Single and paired substitutions in a nanobody designed against a Campylobacter fetus DUF3310 protein

The target is a protein of unknown function (DUF3310) from Campylobacter fetus, possibly one domain of it.

Target sequence: MNKALKYQVGGNHYQSMGMQPIELINLIDLNYNLGNVVKYIVRYPNKNGLEDLKKARHYIEFEKQYRTHKKSDPKKVSHIWEDFFNSNTSLNDFQLETLAYIKIYAVTGSESEKGLDNALECISKFLSNQSSF

Starting nanobody, numbered sequentially along the chain: EVQLVESGGGLVQPGGSLRLSCTASGMIVFILRMGWYRQAPGNQRELAATITSNGRTNYADSVKGRFTISRDKNTVYLQMNSLKPEDTAVYYCHLWYLSSSDRVEDYWGQGTQVTVSS

Here is the predicted structure of the unmutated complex.
């Protein structure tokens, strides 16, 4: 079955599908840990929900433990992060805030864990609010 | 330090139009959301319109179809058409942003009066 007709009939729904985490990872050379963090934060509403957020938290802890990420040249990668955000119009406020913290860690380097700590706080707070009435 | 410069308010007759603008400047790492909240006398501050860094817009039901929010970098615009007396309020620009201290923070403008009256 040729999906080209569905793509054209589907209109903006298919054209608005954003840059995938794997594309971001390859364009800016995110390490394994940060790549998984981005993947799980992006997909949680449409895949495994809160379990994906627990996985994202796990990989943030791994990055804190091993500190393997090399800092990026902010000028070179800033446009790619902006394109990622701009093309993913369905991200909610929690995803935006949490990914902004991951971005600052990835761009400014691993000299400080503030970005990772703030992302952990966002995830933990969000998980706590979802489990309460 | 962060600054918000607001403009565009005033007095208009019912059915008229106004365009608000708000420019954010200062030590801003990343803008997550900007927009406008409004407060009429005796009421709580309520959403009018917001736009996120990824272009997602949100409107109060009472303004949907009449107000249009847009963003150009650090400036947000609110085009207000078909204004009604119930749109009379102080309109506050709101900035939700990642600061240079690596914290997501809120910042509020001083507010701009919009009065819709014959």
């Amino acid at each position: 079955m040729n999906k080209a007709l569905k793509y054209q009939v589907g209109g903006n729904h298919y054209q608005s599908m954003g840059m995938q985490p794997i594309e971001l990872i390859n364009l800016i050379d995110l390490n394994y840990n940060l790549g998984n963090v981005v993947k799980y934060i992006v997909r949680y509403p449409n895949k495994n929900g809160l379990e994906d957020l627990k996985k994202a938290r796990h990989y943030i802890e791994f990055e804190k433990q091993y500190r393997t990420h090399k800092k990026s040249d902010p000028k070179k990668v800033s446009h790619i992060w902006e394109d990622f955000f701009n093309s993913n119009t369905s991200l909610n406020d929690f995803q935006l805030e949490t990914l902004a913290y991951i971005k600052i860690y990835a761009v400014t380097g691993s000299e400080s864990e503030k970005g990772l700590d703030n992302a952990l706080e966002c995830i933990s707070k969000f998980l706590s609010n979802q489990s309460s009435f | 330090e962060v600054q918000l410069v607001e403009s565009g308010g005033g007095l208009v007759q019912p059915g008229g139009s106004l365009r608000l603008s708000c420019t954010a400047s200062g030590m801003i790492v990343f803008i997550l959301r900007m927009g406008w909240y409004r407060q009429a006398p005796g009421n709580q501050r309520e959403l009018a319109a917001t736009i996120t860094s990824n272009g997602r817009t949100n409107y109060a039901d009472s303004v949907k179809g009449r107000f249009t929010i847009s963003r150009d970098k650090n400036t947000v615009y609110l085009q207000m058409n078909s204004l009604k007396p119930e749109d009379t309020a102080v309109y506050y620009c709101h900035l939700w942003y990642l600061s240079s201290s690596d914290r997501v923070e809120d910042y509020w403008g001083q507010g701009t009066q919009v009065t819709v009256s014959s």

All structures and effects on binding described here come from computation, and none has been measured.

The first step is L32I, in CDR1 of the nanobody, where Leu32 rests against the target's helical Leu96 and Glu97. The change is predicted to diminish binding sharply, and the starting design remains the baseline. No reliable bound arrangement emerges. Isoleucine is as hydrophobic as leucine but branches closer to the backbone, so the site is probably sensitive to shape.

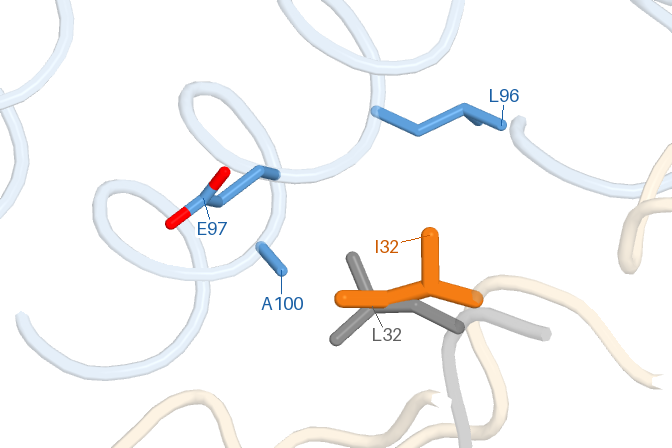
L32I beside target Leu96, Glu97 and Ala100, with the old side chain gray, the new one orange and target residues blue. These views use one predicted model apiece and draw its polar contacts as dashes; the text counts only contacts that most of the models share.

Next comes S53D in CDR2, where the serine only grazes target Asn86 and Leu96. This is computed to be unfavorable and is dropped. The variant cannot be placed with confidence; a negative charge may be poorly accommodated so near the target's hydrophobic Leu96.

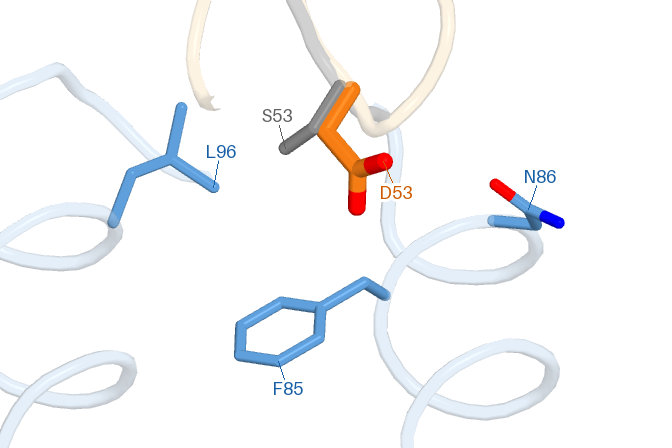
S53D with target Phe85, Asn86 and Leu96.

N54H replaces a CDR2 asparagine that hydrogen-bonds to the backbone of the target's loop residues Asn88 and Thr89 and lies against Thr89 and Leu96. The result is a predicted loss, so Asn54 stays. The modelled complex is uncertain, but a histidine ring plausibly cannot reproduce the backbone bonds of the compact amide.

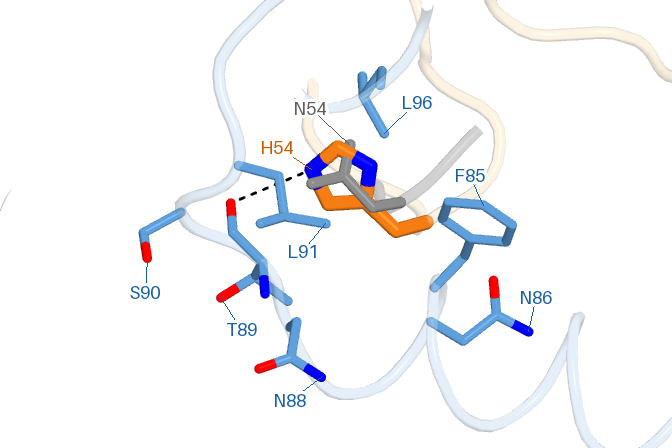
N54H with target Phe85, Leu96 and the loop from Asn88 to Leu91.

T52R alters the nearby CDR2 threonine, which touches target Leu96. A large loss is predicted, and the change is discarded. With no dependable model of the contacts, one can only infer that arginine is too long for this spot, even with the target's acidic Asp93 close by.

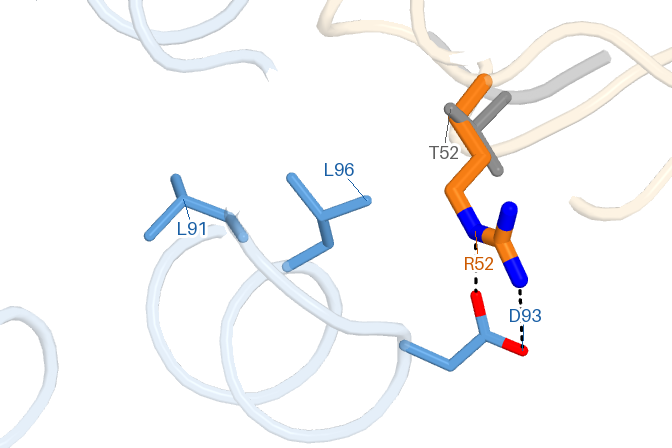
T52R with target Leu91, Asp93 and Leu96.

In CDR3, L98F changes a leucine that sits against target Tyr101 and Ile104. It is computed to be strongly unfavorable and is not kept. No convincing complex forms in the model. The target surface here is hydrophobic, which suggests that the difficulty is the bulk and rigidity of the ring.

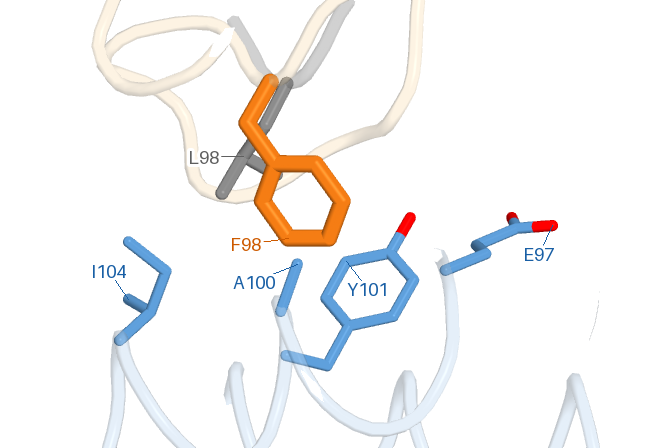
L98F with target Glu97, Ala100, Tyr101 and Ile104.

L32R returns to the CDR1 leucine lying on target Leu96 and Glu97. It is predicted to diminish binding greatly, leaving the baseline as it was. The variant has no well-defined placement. Arginine could in principle pair with the target's glutamate, but a nonpolar contact seems to be worth more here.

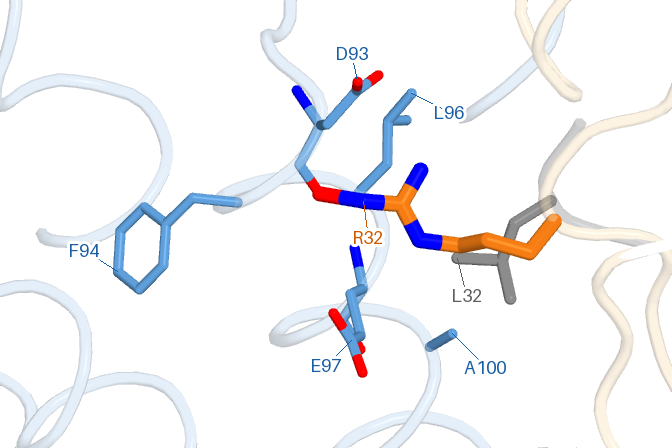
L32R with target Asp93, Phe94, Leu96, Glu97 and Ala100.

T52S removes a methyl group from the nanobody threonine that touches target Leu96. Predicted binding is essentially unchanged, and the threonine is retained. Ser52 hydrogen-bonds to target Asp93, while nanobody Arg56 loses its salt bridge to that same aspartate. The new bond may simply offset the contacts given up.

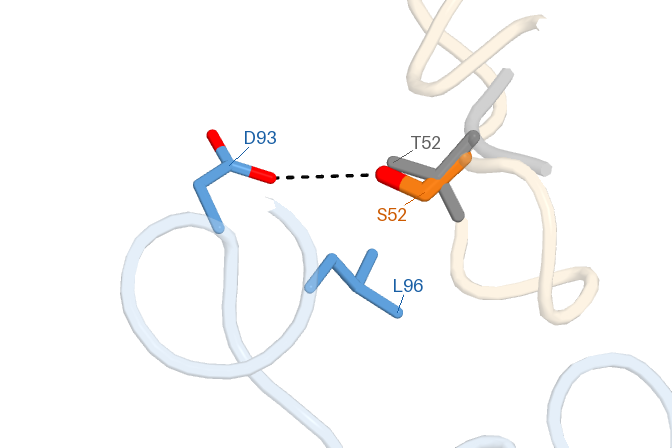
T52S with target Asp93 and Leu96.

The next step is S53Y+W96R. Nanobody Ser53 makes only glancing contact with target Asn86 and Leu96, whereas Trp96 in CDR3 lies across target Asp93 and Glu97. Together the changes give a predicted loss, and neither is kept. No trustworthy complex results. The tyrosine might crowd its surroundings, or the arginine might fail to replace the broad tryptophan surface, but the two effects cannot be separated.

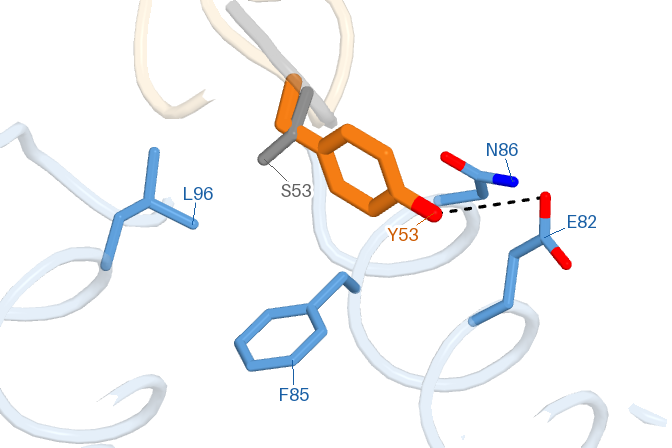
S53Y with target Glu82, Phe85, Asn86 and Leu96.

N54Y puts tyrosine in place of the nanobody asparagine bonded to the backbone of target Asn88 and Thr89. This is computed to be highly unfavorable and is set aside. The binding arrangement is again unresolved. The penalty exceeds that of histidine, consistent with a snug polar site that accepts a larger ring even less readily.

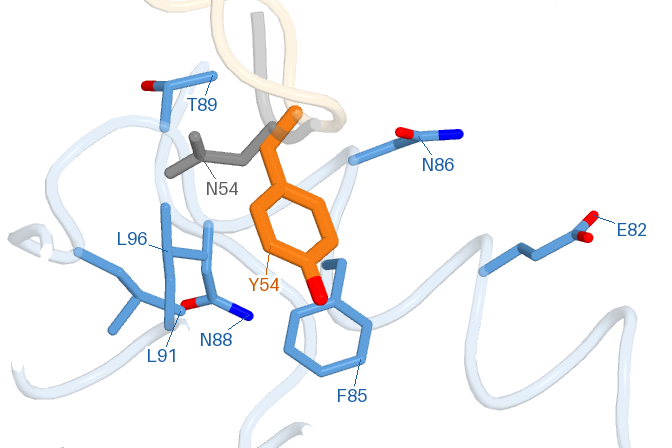
N54Y, laid onto the baseline's pose, with target residues including Phe85, Asn88, Thr89 and Leu96.

R33H+N54H alters both the CDR1 arginine that forms a salt bridge with target Asp93 and the CDR2 asparagine that holds the target's loop backbone. The pair brings a large predicted loss and is dropped. Although no reliable contacts can be read, it fares worse than N54H alone. This suggests an added cost from His33, which is shorter than arginine and mostly uncharged at neutral pH.

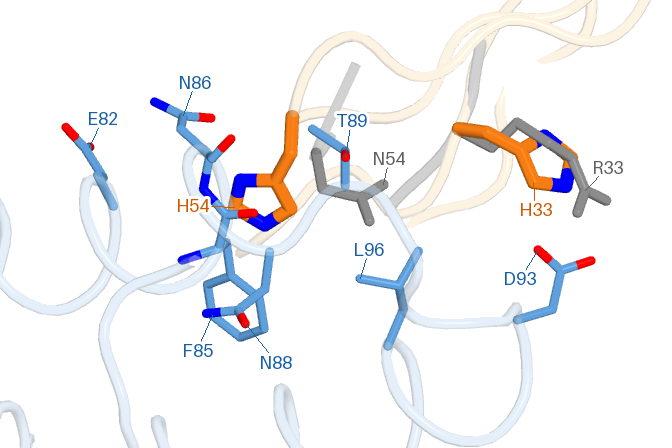
R33H+N54H, laid onto the baseline's pose, with target residues including Asn88, Thr89, Asp93 and Leu96.

T52G removes the side chain that nanobody Thr52 rests on target Leu96. The computed effect is neutral, and the baseline stands. Gly52 has no persistent contact with the target, and the salt bridge from nanobody Arg56 to target Asp93 disappears. Taken with serine and arginine, this implies that position 52 contributes little itself but has limited room.

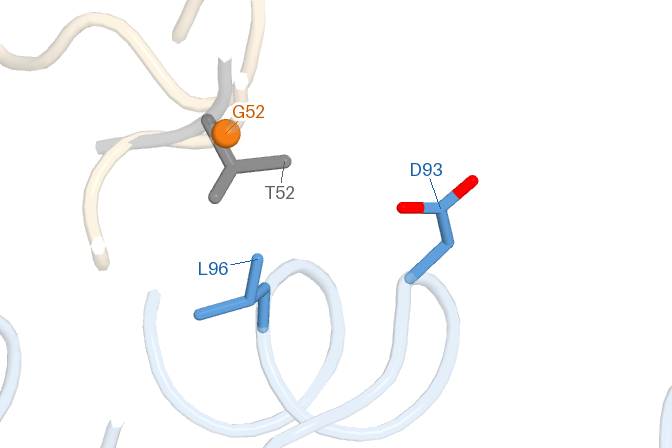
T52G with target Asp93 and Leu96.

In R33K+D102L, the nanobody arginine is the one paired with target Asp93, and the CDR3 aspartate lies against target Lys114 while its backbone hydrogen-bonds to target Asn118. The combination is predicted to boost binding substantially and becomes the baseline. Lys33 preserves the salt bridge. Leu102 keeps both of the aspartate's contacts and also reaches target Ile104. A leucine suits that isoleucine and the hydrocarbon stretch of the lysine, so added hydrophobic contact is a plausible cause, though neither change is tested alone.

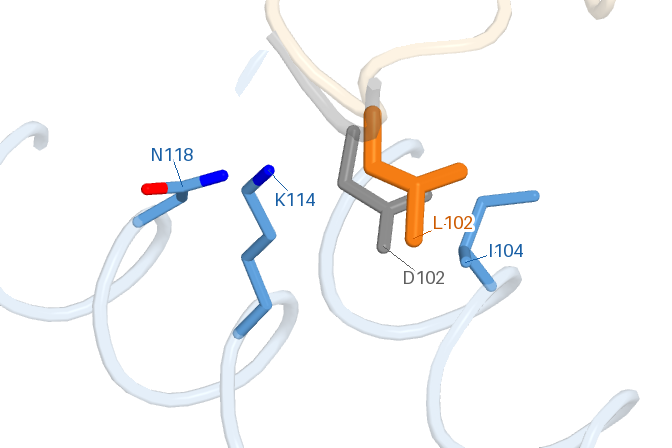
D102L with target Ile104, Lys114 and Asn118.

L98I swaps the CDR3 leucine on target Tyr101 and Ile104 for its isomer. It is computed to be favorable and is carried forward. Ile98 touches the same two residues, but contacts shift elsewhere. Nanobody Val29 now meets target Ile104, and nanobody Phe30 adds target Leu96 and Lys103. Meanwhile nanobody Thr52 leaves target Leu96, and nanobody Trp96 leaves target Asp93 and Glu97. The compact isoleucine may let CDR1 settle more closely on the helix, in a site that seems too tight for phenylalanine.

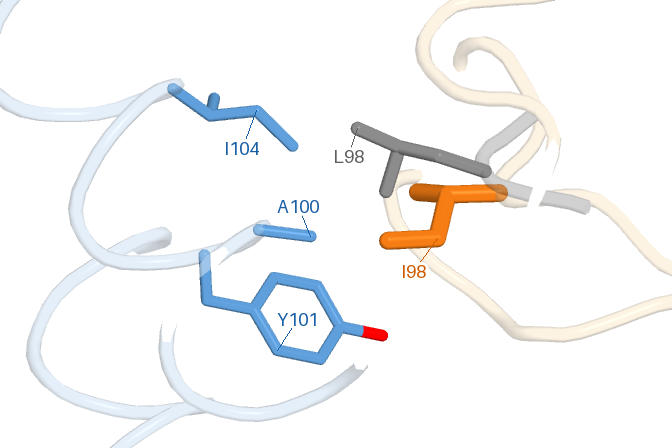
L98I with target Ala100, Tyr101 and Ile104.

L32M+S53R changes the CDR1 leucine on target Leu96 and Glu97 along with the CDR2 serine that skims target Asn86 and Leu96. There is no appreciable predicted difference, and neither change is adopted. Met32 keeps the leucine's contacts, Arg53 hydrogen-bonds to target Asn86, and nanobody Phe30 loses touch with target Lys103. Flexible, nonpolar methionine may fit where isoleucine and arginine do not, although opposing effects within the pair cannot be excluded.

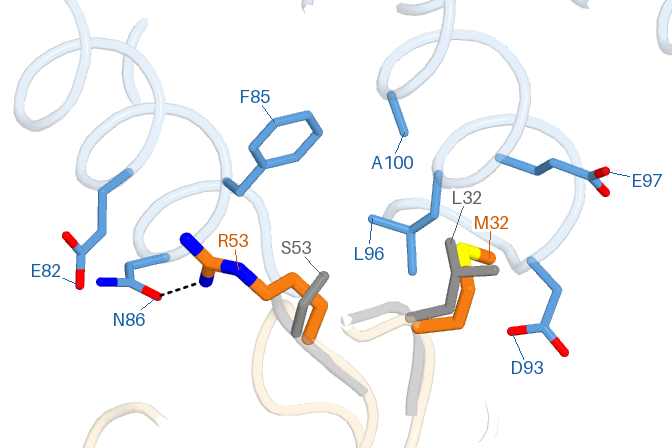
L32M+S53R with target residues including Asn86, Leu96 and Glu97.

N54L+I98F follows. In the baseline, nanobody Asn54 bonds to the backbone of target Asn88 and Thr89 and touches Phe85, Thr89 and Leu96, while nanobody Ile98 lies on target Tyr101 and Ile104. The pair is predicted to diminish binding severely and is discarded. No credible complex is obtained. A leucine side chain cannot make the amide's hydrogen bonds, but Phe98 already carries a large predicted penalty in an earlier step, so the share due to Leu54 is unknown.

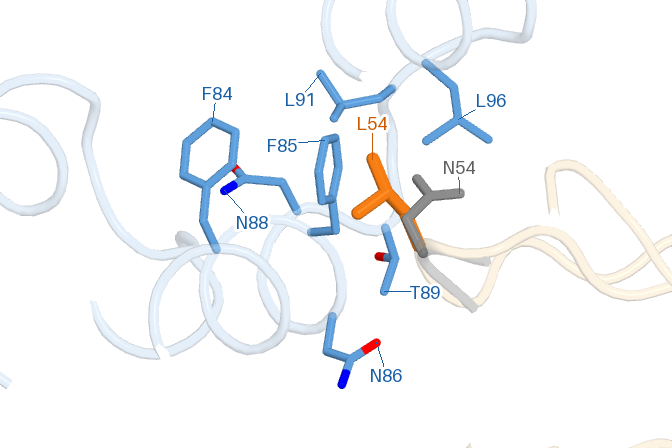
N54L, laid onto the baseline's pose, with target residues including Phe85, Asn88, Thr89 and Leu96.

F30I replaces the CDR1 ring that contacts target Phe85, Leu96, Ala100 and Lys103. Binding is computed to stay about level, and Phe30 is retained. Ile30 touches target Ala100 and Ile104. Nanobody Thr52 and Trp96 regain their earlier contacts, while nanobody Val29 loses target Ile104, nanobody Leu32 loses target Leu96, and framework Arg71 loses a hydrogen bond to target Asn86. The interface appears to redistribute its contacts around the smaller hydrophobic side chain at little net cost.

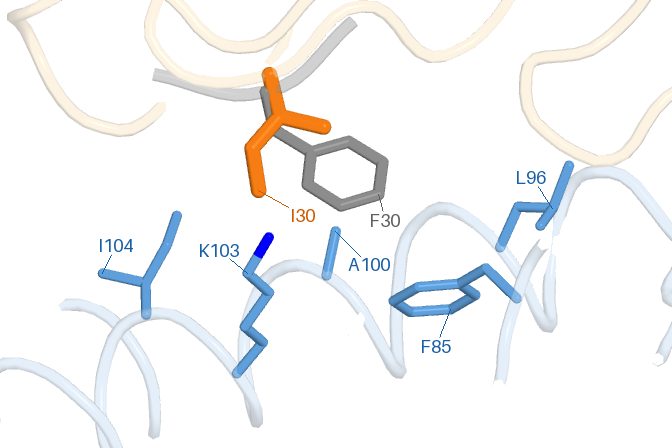
F30I with target Phe85, Leu96, Ala100, Lys103 and Ile104.

L32E+L102F changes two nanobody leucines. Leu32 lies on target Leu96 and Glu97, and Leu102 lies on target Ile104 and Lys114, with backbone hydrogen bonds to target Tyr101 and Asn118. The outcome is a large predicted loss, and both leucines stay. The variant lacks a reliable placement. Glu32 would put a negative charge beside the target's Glu97, and Phe102 may be too bulky, but the pair does not reveal which matters more.

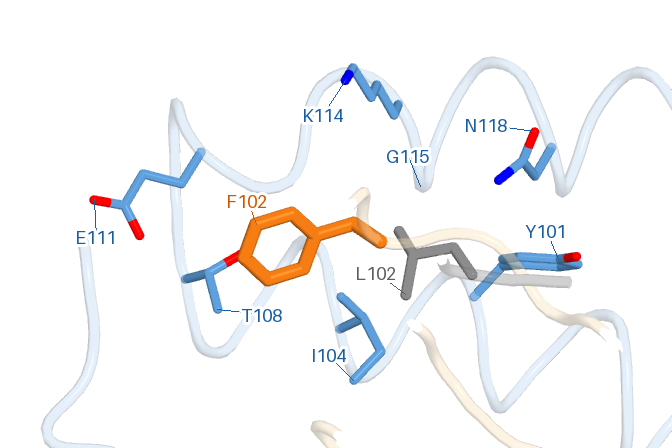
L102F with target residues including Tyr101, Ile104, Lys114 and Asn118.

V104T exchanges a methyl for a hydroxyl on the CDR3 valine that rests against target Glu97. It is predicted to boost binding and becomes the baseline. Thr104 still lies against that glutamate, now hydrogen-bonds to both target Glu97 and Tyr101, and also bonds to the tyrosine through its backbone. Elsewhere, nanobody Thr52 and Trp96 recover their contacts. Nanobody Phe30 loses target Leu96, and the hydrogen bonds from nanobody Asn54 to target Thr89 and from nanobody Arg71 to target Asn86 lapse. The gain probably arises because threonine keeps valine's shape while giving two polar neighbors a partner.

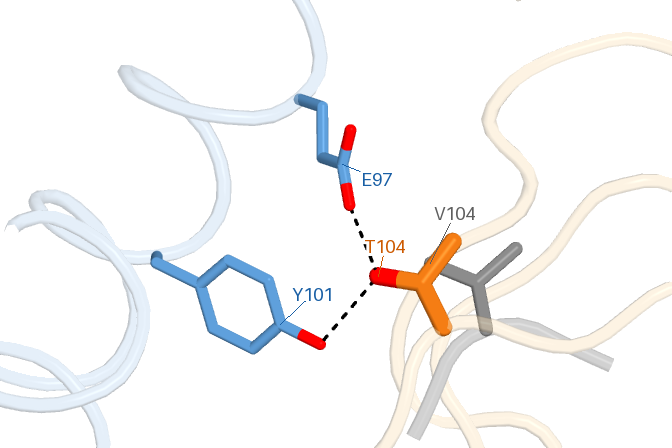
V104T with target Glu97 and Tyr101.

The best design overall is R33K+L98I+D102L+V104T, a large predicted gain over the start with a confidently modelled interface.

Final nanobody: EVQLVESGGGLVQPGGSLRLSCTASGMIVFILKMGWYRQAPGNQRELAATITSNGRTNYADSVKGRFTISRDKNTVYLQMNSLKPEDTAVYYCHLWYISSSLRTEDYWGQGTQVTVSS

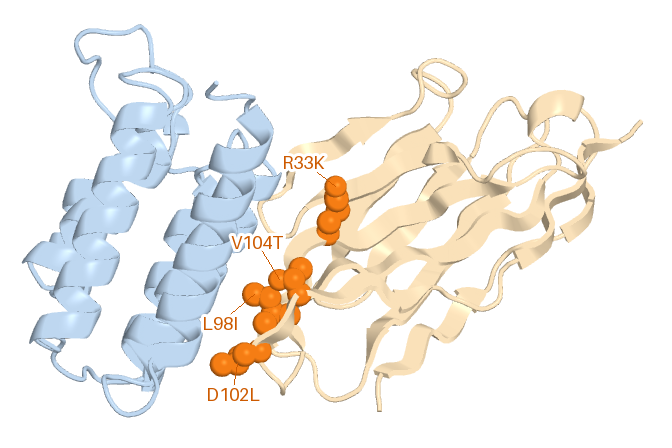
The whole final complex, with the target pale blue, the nanobody pale orange and side chains that differ from the start as orange spheres.

The predictions favor well-fitted nonpolar side chains along the target's helical surface from Leu96 to Ile104. On the nanobody, that means leucine, or perhaps methionine, at position 32, phenylalanine or isoleucine at 30, and isoleucine at 98. Leucine at 102, which spans target Ile104 and Lys114, is favored in combination with Lys33. Nanobody Val29 and Trp96 complete this surface, although neither is varied alone.

The favored polar contacts are equally specific. Target Asp93 is met by the positive charges of nanobody Lys33 and Arg56, target Glu97 and Tyr101 by the hydroxyl of nanobody Thr104, and the target's loop backbone by nanobody Asn54 and Arg56. Nanobody position 52 tolerates small residues, and 53 appears to accept arginine as well as serine.

In the nanobody, the predictions argue against isoleucine or arginine at 32, arginine at 52, aspartate at 53, histidine or tyrosine at 54, and phenylalanine at 98. Histidine at 33 and glutamate at 32 are also suspect, though seen only in pairs. Overall, the modelled target prefers closely matched shapes and well-placed hydrogen bonds to added bulk.